Researcher: A phenylalanine on a target helix, with a methionine beside it, marks this site on the Mut7-C RNAse domain-containing protein from Methanomicrobiales. The binder is a helical minibinder of 81 residues.

The target sequence is: MSPRSTEQSPRRFLTDRMLGTLTRYLRFMGYDTMSANSLSPGNTREDTLLLDIASKDDRILLTRDRELARRGGAQAVYIASEDVMEQVRQVAPASGSSSPGSG

The starting design is: MDEFFKIFEEFLRAYLEVVKELSKLKDEKSERFIRTLKEGYEEMKEFKKQMKKNGVNKEEAKLLKEFFKEFLKNVKDFLKN

Modelled complex:
Amino acid sequence: MSPRSTEQSPRRFLTDRMLGTLTRYLRFMGYDTMSANSLSPGNTREDTLLLDIASKDDRILLTRDRELARRGGAQAVYIASEDVMEQVRQVAPASGSSSPGSG
Amino acid sequence: MDEFFKIFEEFLRAYLEVVKELSKLKDEKSERFIRTLKEGYEEMKEFKKQMKKNGVNKEEAKLLKEFFKEFLKNVKDFLKN
Repeated sequence: MSPRSTEQSPRRFLTDRMLGTLTRYLRFMGYDTMSANSLSPGNTREDTLLLDIASKDDRILLTRDRELARRGGAQAVYIASEDVMEQVRQVAPASGSSSPGSG
Repeated sequence: MDEFFKIFEEFLRAYLEVVKELSKLKDEKSERFIRTLKEGYEEMKEFKKQMKKNGVNKEEAKLLKEFFKEFLKNVKDFLKN
């Protein structure tokens, strides 16, 4: 009865509506990425819906909304940069890093 | 810019070859990964269409090689586990 000690599944993502270009690139790199753009616009409870989907579907929520990221805790990553290259580096670890930079 | 699209075609060809080889694996974990890669391929084709229609964005063009390297790393990591 040994726990699996080194097994890791590829990360799966959920992106907010402001991260469309990041979504394209994550999918190109082979990451399973869902976009909030597939949801009906104007939902006043969209933030809660995104957090629920991320948790239940085991996806990391990527968002430009600092408060939404805070609500998501370990299930969310705040994407501060407007530069898509920096966004990709933050979430797609070429070096295997799991520590996104501040900022 | 004709050189850029030649490189893009090489990436598409290499990408499909990797998917073809992975498709020999039949377990559920592999099938899920392959489905994800096929979706990425379709995104890449759409990306190419948009560049031909709207013109090549130089920042996005510079990222293509980086994205292909990350794709290869993800395949390597998948096969290692």

How do they meet?

Modeller: Every structure and outcome here is a computed prediction, untested by experiment. The binder's second and third helices surround that pair, target Phe28 and Met29, while Tyr15 on its first helix hydrogen-bonds to the Phe28 backbone.

Researcher: Is there any predicted binding benefit from Met44Leu in the binder?

Modeller: Yes, a predicted benefit, and this variant becomes the running best. On the second helix, leucine rests against target Phe28 as methionine does, and binder Glu43 and Phe47 now reach that ring too. The shorter, branched side chain may let its neighbours close in.

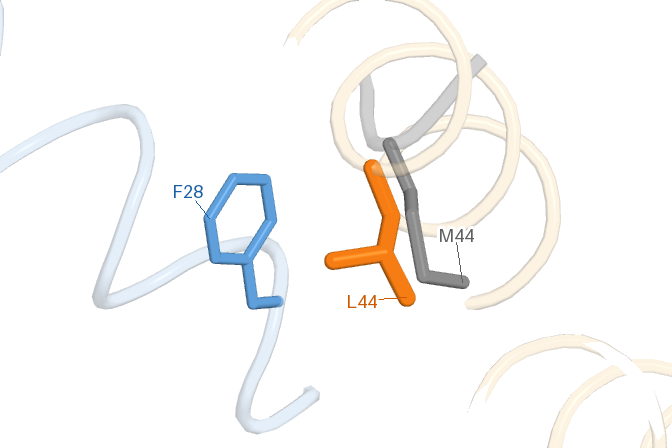
Met44Leu beside target Phe28, with the old side chain in gray, the new one in orange and target residues in blue. Dashes in these pictures mark polar contacts in a single prediction; the discussion ignores those that don't recur across predictions.

Researcher: True or false: Leu44Phe with Phe71Tyr would boost predicted affinity.

Modeller: False; predicted affinity falls steeply. In the running best, Leu44 meets target Phe28, and Phe71 on the third helix meets target Met29. The variant has no reliable pose. Extra bulk or the added hydroxyl may disturb this nonpolar patch, but neither substitution can be blamed alone.

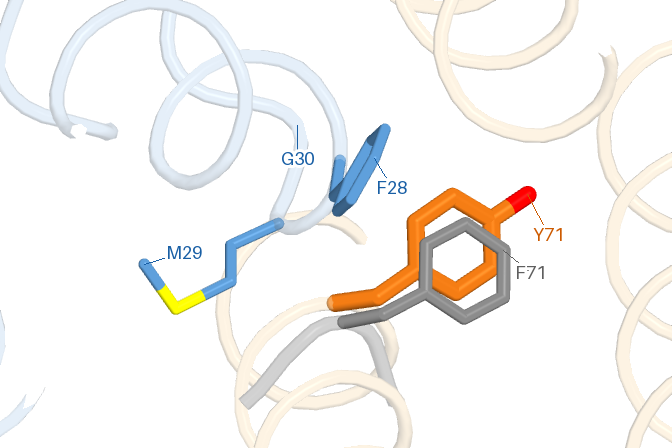
Phe71Tyr with target Phe28, Met29 and Gly30.

Researcher: Does Gln50Asp sacrifice modelled binding strength?

Modeller: No, modelled strength is about the same, and the running best stays. Gln50 on the second helix only grazes target Arg24, whereas aspartate forms a salt bridge with it. The attraction may merely repay the cost of drawing both charges away from water.

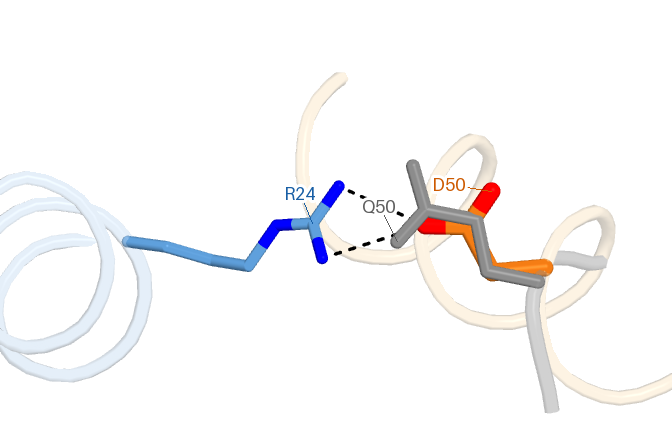
Gln50Asp beside target Arg24.

Researcher: How would you categorise Leu63Met with Glu70Ile: enhancing, reducing or neutral for predicted affinity?

Modeller: Affinity-enhancing in the prediction, so both third-helix substitutions join the running best. Met63 keeps leucine's contacts with target Tyr25 and Met85. Ile70 gives up glutamate's hydrogen bond to target Tyr31, but still lies against Met29 and Tyr31 and also reaches Ala94. A nonpolar side chain plausibly suits those surroundings, though either substitution could supply the gain.

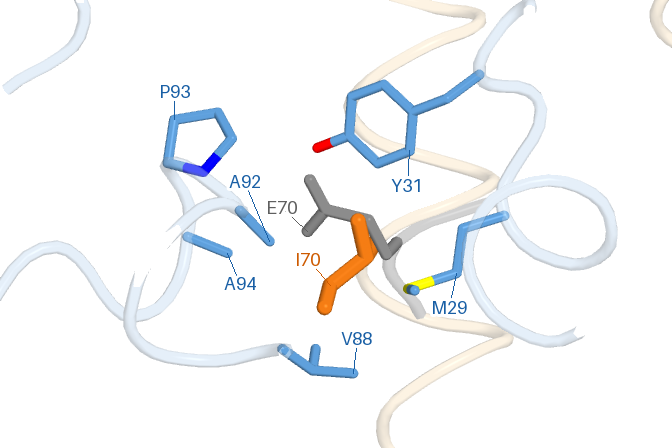
Glu70Ile among target Met29, Tyr31, Val88 and Ala94.

Researcher: Does Leu37Phe impair predicted binding?

Modeller: Yes, predicted binding is severely impaired, so leucine stays. Leu37 on the second helix just brushes target Gly30, while phenylalanine presses against it. The closer contact doesn't itself explain the loss. Since glycine has no side chain, the ring may be crowding the target backbone.

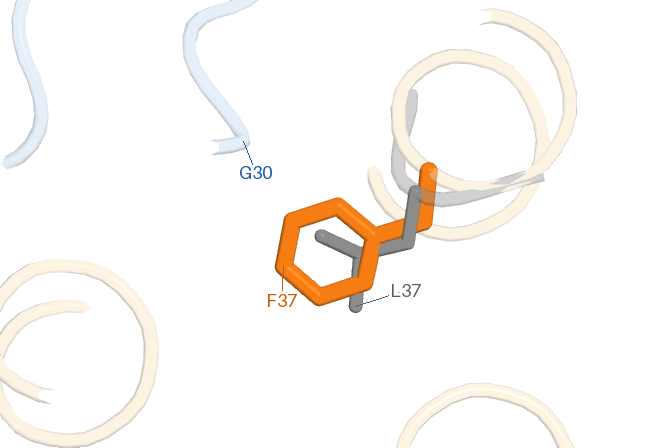
Leu37Phe beside target Gly30.

Researcher: Is any binding benefit expected from Arg32Met?

Modeller: No benefit and no harm are predicted, and arginine stays. Binder Arg32, on the second helix, sits near the like charge of target Arg12. Methionine removes that pairing but finds no lasting contact, which suggests the repulsion matters little.

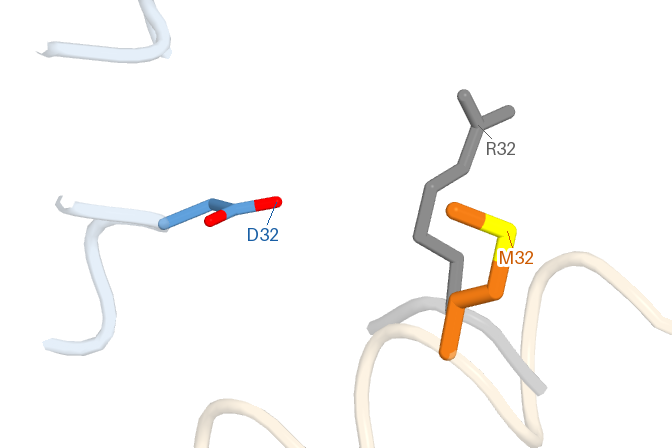
Binder Arg32Met with target Asp32.

Researcher: True or false: Glu46His would raise computed affinity.

Modeller: False; computed affinity stays level, and the substitution is left behind. Glu46 on the second helix hardly reaches target Arg24, and histidine has no consistent partner, so there is apparently little to lose.

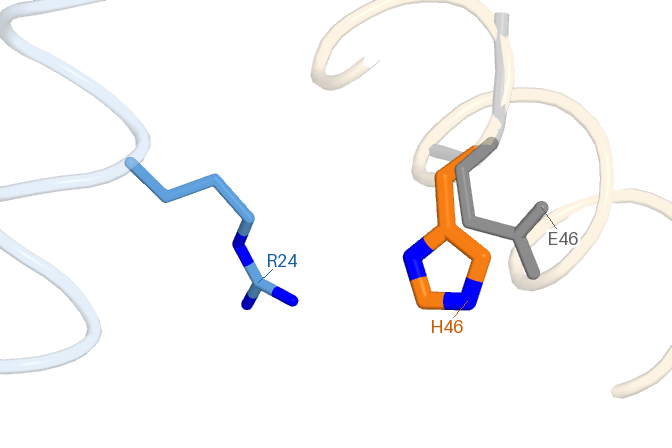
Glu46His with target Arg24.

Researcher: Does Glu39Leu give up any predicted strength?

Modeller: No, predicted strength is essentially preserved, though the running best keeps glutamate. Glu39 on the second helix forms a salt bridge with target Arg27, which leucine only skims. That bridge looks dispensable, perhaps because binder Glu43 also pairs with Arg27.

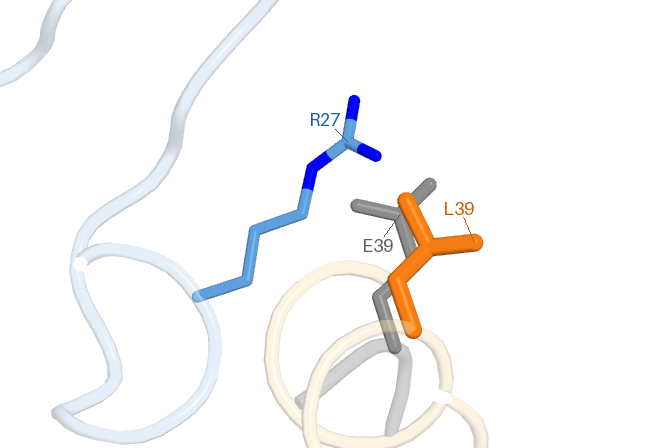
Glu39Leu beside target Arg27.

Researcher: Which category does Glu43Gly fall into?

Modeller: Strongly affinity-reducing, as modelled, so Glu43 stays. From the second helix it lies against target Arg24 and Phe28 and forms salt bridges with Arg24 and Arg27. Glycine keeps none of this, and binder Tyr15 loses a hydrogen bond to the Arg27 backbone. Glutamate probably supplies both fit and charge, and glycine may also loosen the helix.

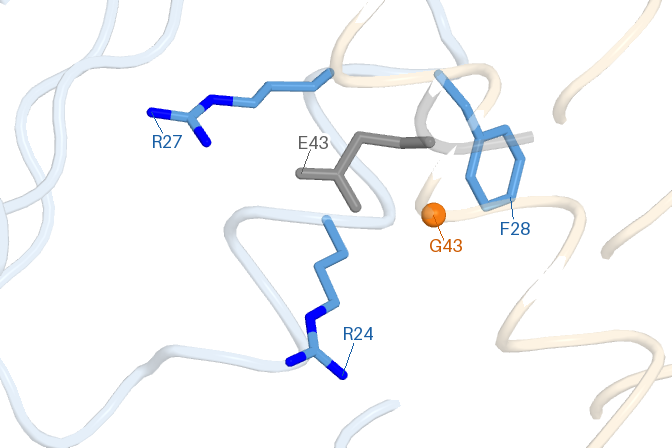
Glu43Gly with target Arg24, Arg27 and Phe28.

Researcher: Do Leu37Thr and Phe71His together impair modelled binding?

Modeller: Yes, modelled binding is badly impaired, and neither is kept. Leu37 lightly touches target Gly30 and Phe71 covers target Met29, but the variant's placement is too uncertain to assign new contacts. Both substitutions add polarity, which could weaken the interface or the binder's own core; their effects can't be separated.

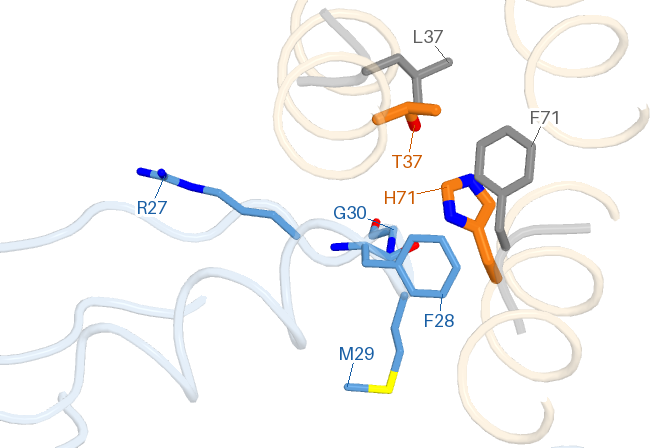
Phe71His and Leu37Thr with target Arg27, Phe28, Met29 and Gly30.

Researcher: Does Glu46Gln bring any predicted benefit?

Modeller: Neither benefit nor harm is predicted, so the running best stands. Glutamine drops the charge and the faint contact with target Arg24. As with histidine, this suggests that position 46 contributes little.

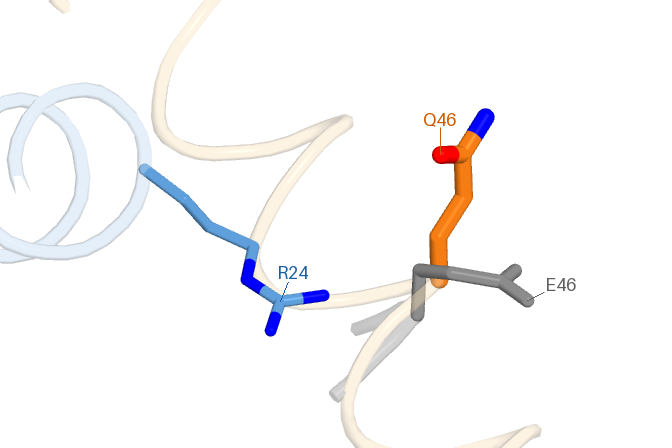
Glu46Gln with target Arg24.

Researcher: True or false: Glu39Asp with Glu43Thr would increase expected affinity.

Modeller: False; expected affinity drops sharply, and both glutamates stay. The shorter Asp39 scarcely reaches target Arg27. Thr43 still touches target Arg24, but loses the salt bridges and the Phe28 contact. The earlier single substitutions point to position 43 as the likelier cause, although this pair doesn't isolate it.

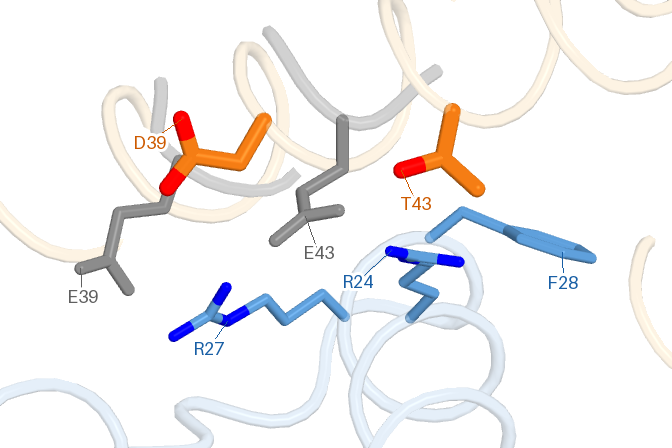
Glu43Thr and Glu39Asp with target Arg24, Arg27 and Phe28.

Researcher: Does Phe67Met sacrifice computed binding strength?

Modeller: No, computed strength holds, without displacing the running best. Phe67 on the third helix spans target Tyr25, Phe28, Met29, Met85 and Val88. Methionine lets go of Met85 and Val88 at no evident cost, so the aromatic ring seems unnecessary.

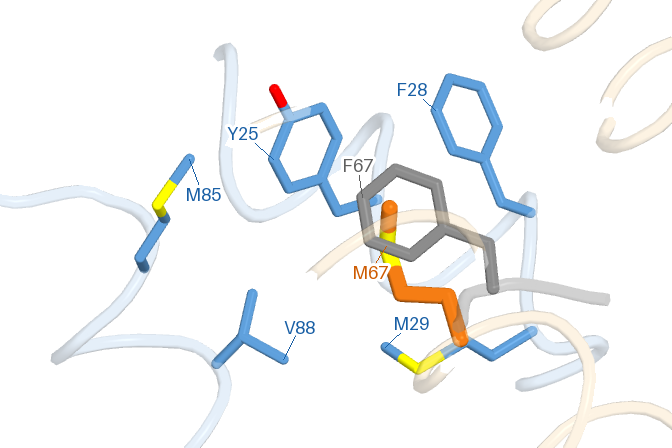
Phe67Met among target Tyr25, Phe28, Met29, Met85 and Val88.

Researcher: How would you classify Asn74Lys?

Modeller: As greatly reducing predicted affinity, so asparagine stays. Asn74 on the third helix sits against target Pro10 and Tyr31 and hydrogen-bonds to the Met29 backbone. With lysine, no dependable pose emerges. A short amide probably fits that backbone in a way a long, charged side chain cannot.

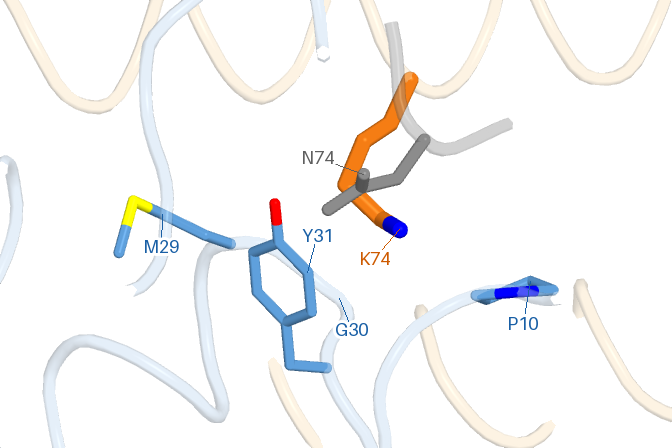
Asn74Lys with target Pro10, Met29, Gly30 and Tyr31.

Researcher: Is Phe78Leu predicted to impair binding?

Modeller: Yes, predicted binding is weaker, and Phe78 is retained. Near the end of the third helix, its ring rests on target Pro10, which leucine barely reaches. Aromatic faces often stack well on proline, and that may be what is lost.

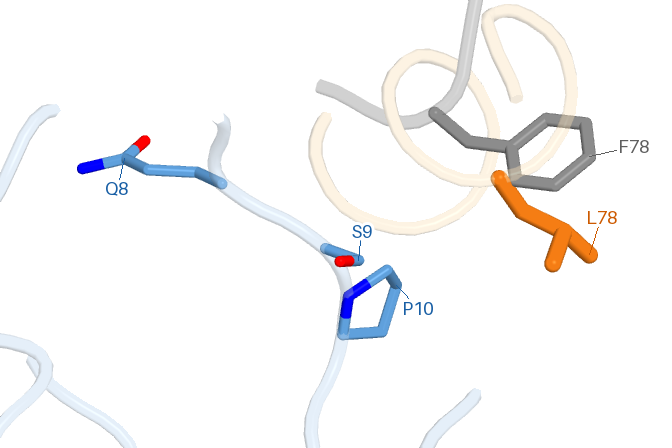
Phe78Leu beside target Gln8, Ser9 and Pro10.

Researcher: Is there any modelled benefit from Glu46Thr with Phe47Val?

Modeller: None. The pair is a predicted liability and is dropped. Thr46 loses the slight touch on target Arg24, while its second-helix neighbour at 47 trades target Phe28 for Arg24 and Tyr25. Binder Glu43 also leaves Phe28, Tyr15 loses its bond to the target Arg27 backbone, and Glu59 nears the like charge of target Asp83. New contacts from Thr36 to target Gly30 and Met63 to target Val84 don't compensate. Since position 46 tolerates other changes, I suspect the valine, though it isn't tested alone.

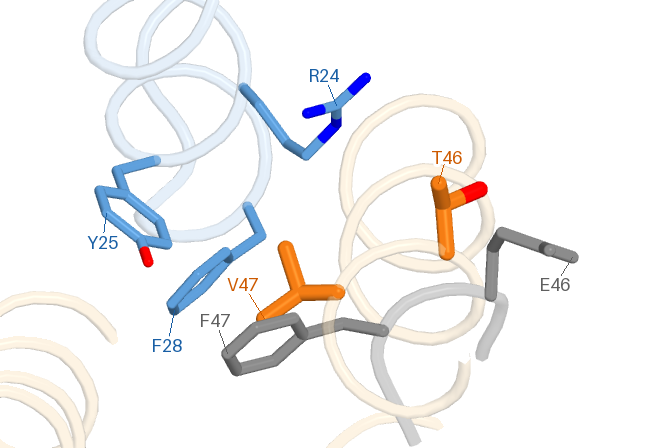
Phe47Val and Glu46Thr with target Arg24, Tyr25 and Phe28.

Researcher: True or false: Phe67Ser would boost predicted affinity.

Modeller: True, predicted affinity goes up, and this variant becomes the running best. Of the ring's broad contacts, serine keeps only target Met29. Binder Lys62 and Glu66 now meet target Met85, and Met63 reaches target Val84. Meanwhile, packing is lost between Glu43 and target Arg24, Ile70 and target Tyr31, and Asn74 and target Pro10. A small residue may let the third helix settle differently, which the still bulky methionine would not allow.

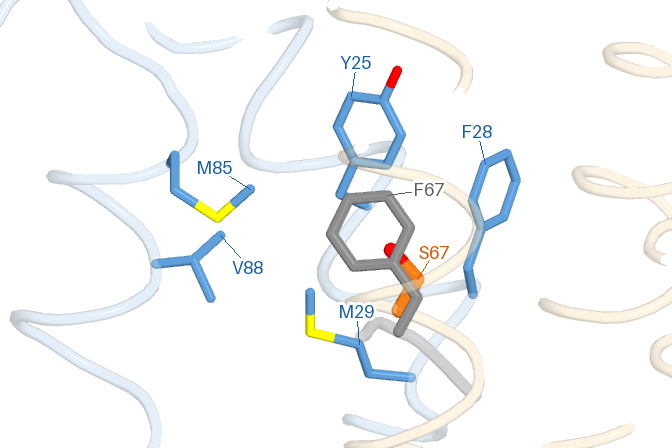
Phe67Ser among target Tyr25, Phe28, Met29, Met85 and Val88.

Researcher: Does Thr36Ala cost any modelled strength?

Modeller: Yes, a great deal of modelled strength is sacrificed, so threonine stays. Thr36 on the second helix nestles against target Tyr31 and Asp32, whereas alanine holds no stable contact. Binder Lys62 also parts from target Met85, and Phe78 from target Pro10, although Glu43 regains packing and a salt bridge with target Arg24. Such distant changes suggest that threonine helps set the whole binder's angle.

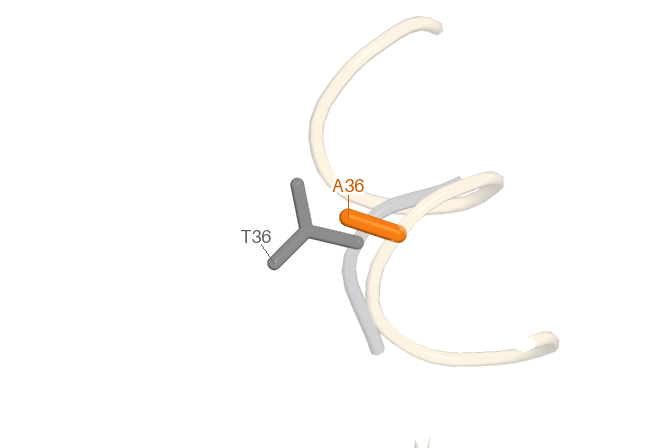
Thr36Ala, with the old binder laid onto the new pose and no target residue near enough to draw.

Researcher: How would you categorise Glu66Trp with Asn81Thr?

Modeller: Affinity-neutral in the prediction, so neither is carried forward. On the third helix, tryptophan keeps glutamate's contact with target Met85 and adds Val88, Arg89 and Ser95. At the binder's tail, Thr81 sits more firmly against target Gln8 than asparagine does. The contacts don't explain why this brings no gain.

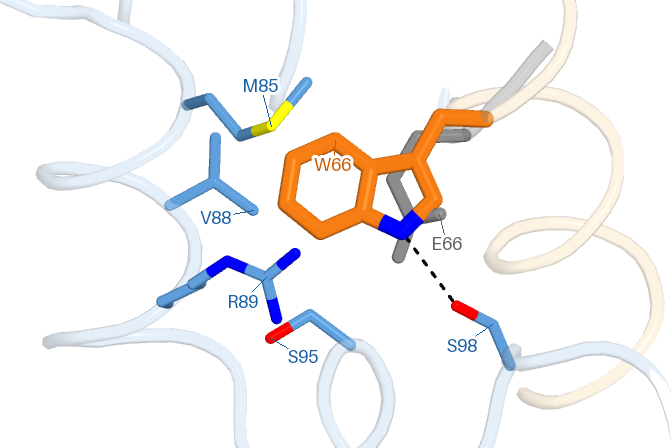
Glu66Trp with target Met85, Val88, Arg89 and Ser95.

Researcher: Which design is best overall?

Modeller: The one carrying Met44Leu, Leu63Met, Phe67Ser and Glu70Ile. It is predicted to bind far better than the start, with a confidently modelled interface.

Its sequence is: MDEFFKIFEEFLRAYLEVVKELSKLKDEKSERFIRTLKEGYEELKEFKKQMKKNGVNKEEAKMLKESFKIFLKNVKDFLKN

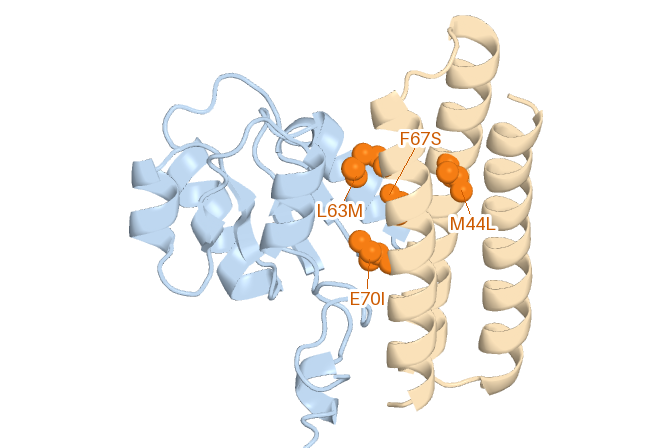
The final complex, with the target in pale blue, the binder in pale orange and side chains that differ from the start as orange spheres.

Researcher: What does this target want from a binder?

Modeller: The predictions favor nonpolar cover for target Phe28, from binder Phe11, Leu44 and Phe47, and for target Met29, from Ile70 and Phe71. They also favor an aromatic ring at 78 against target Pro10, and a small serine at 67, with Met63 reaching target Tyr25, Val84 and Met85.

Around those patches they favor well-placed polar groups: Glu43 paired with target Arg27, Thr36 against target Tyr31 and Asp32, and Tyr15 and Asn74 hydrogen-bonding to the target backbone. Binder positions 32, 39, 46 and 50 look more tolerant.

They argue against trimming the side chains at 36, 43 or 78, or placing phenylalanine at 37 or lysine at 74. Polar rings at 71, phenylalanine at 44 and valine at 47 are also suspect, though seen only in paired substitutions. Overall, the predictions favor side chains that let the helices sit well on the target, and an extra contact or salt bridge need not help.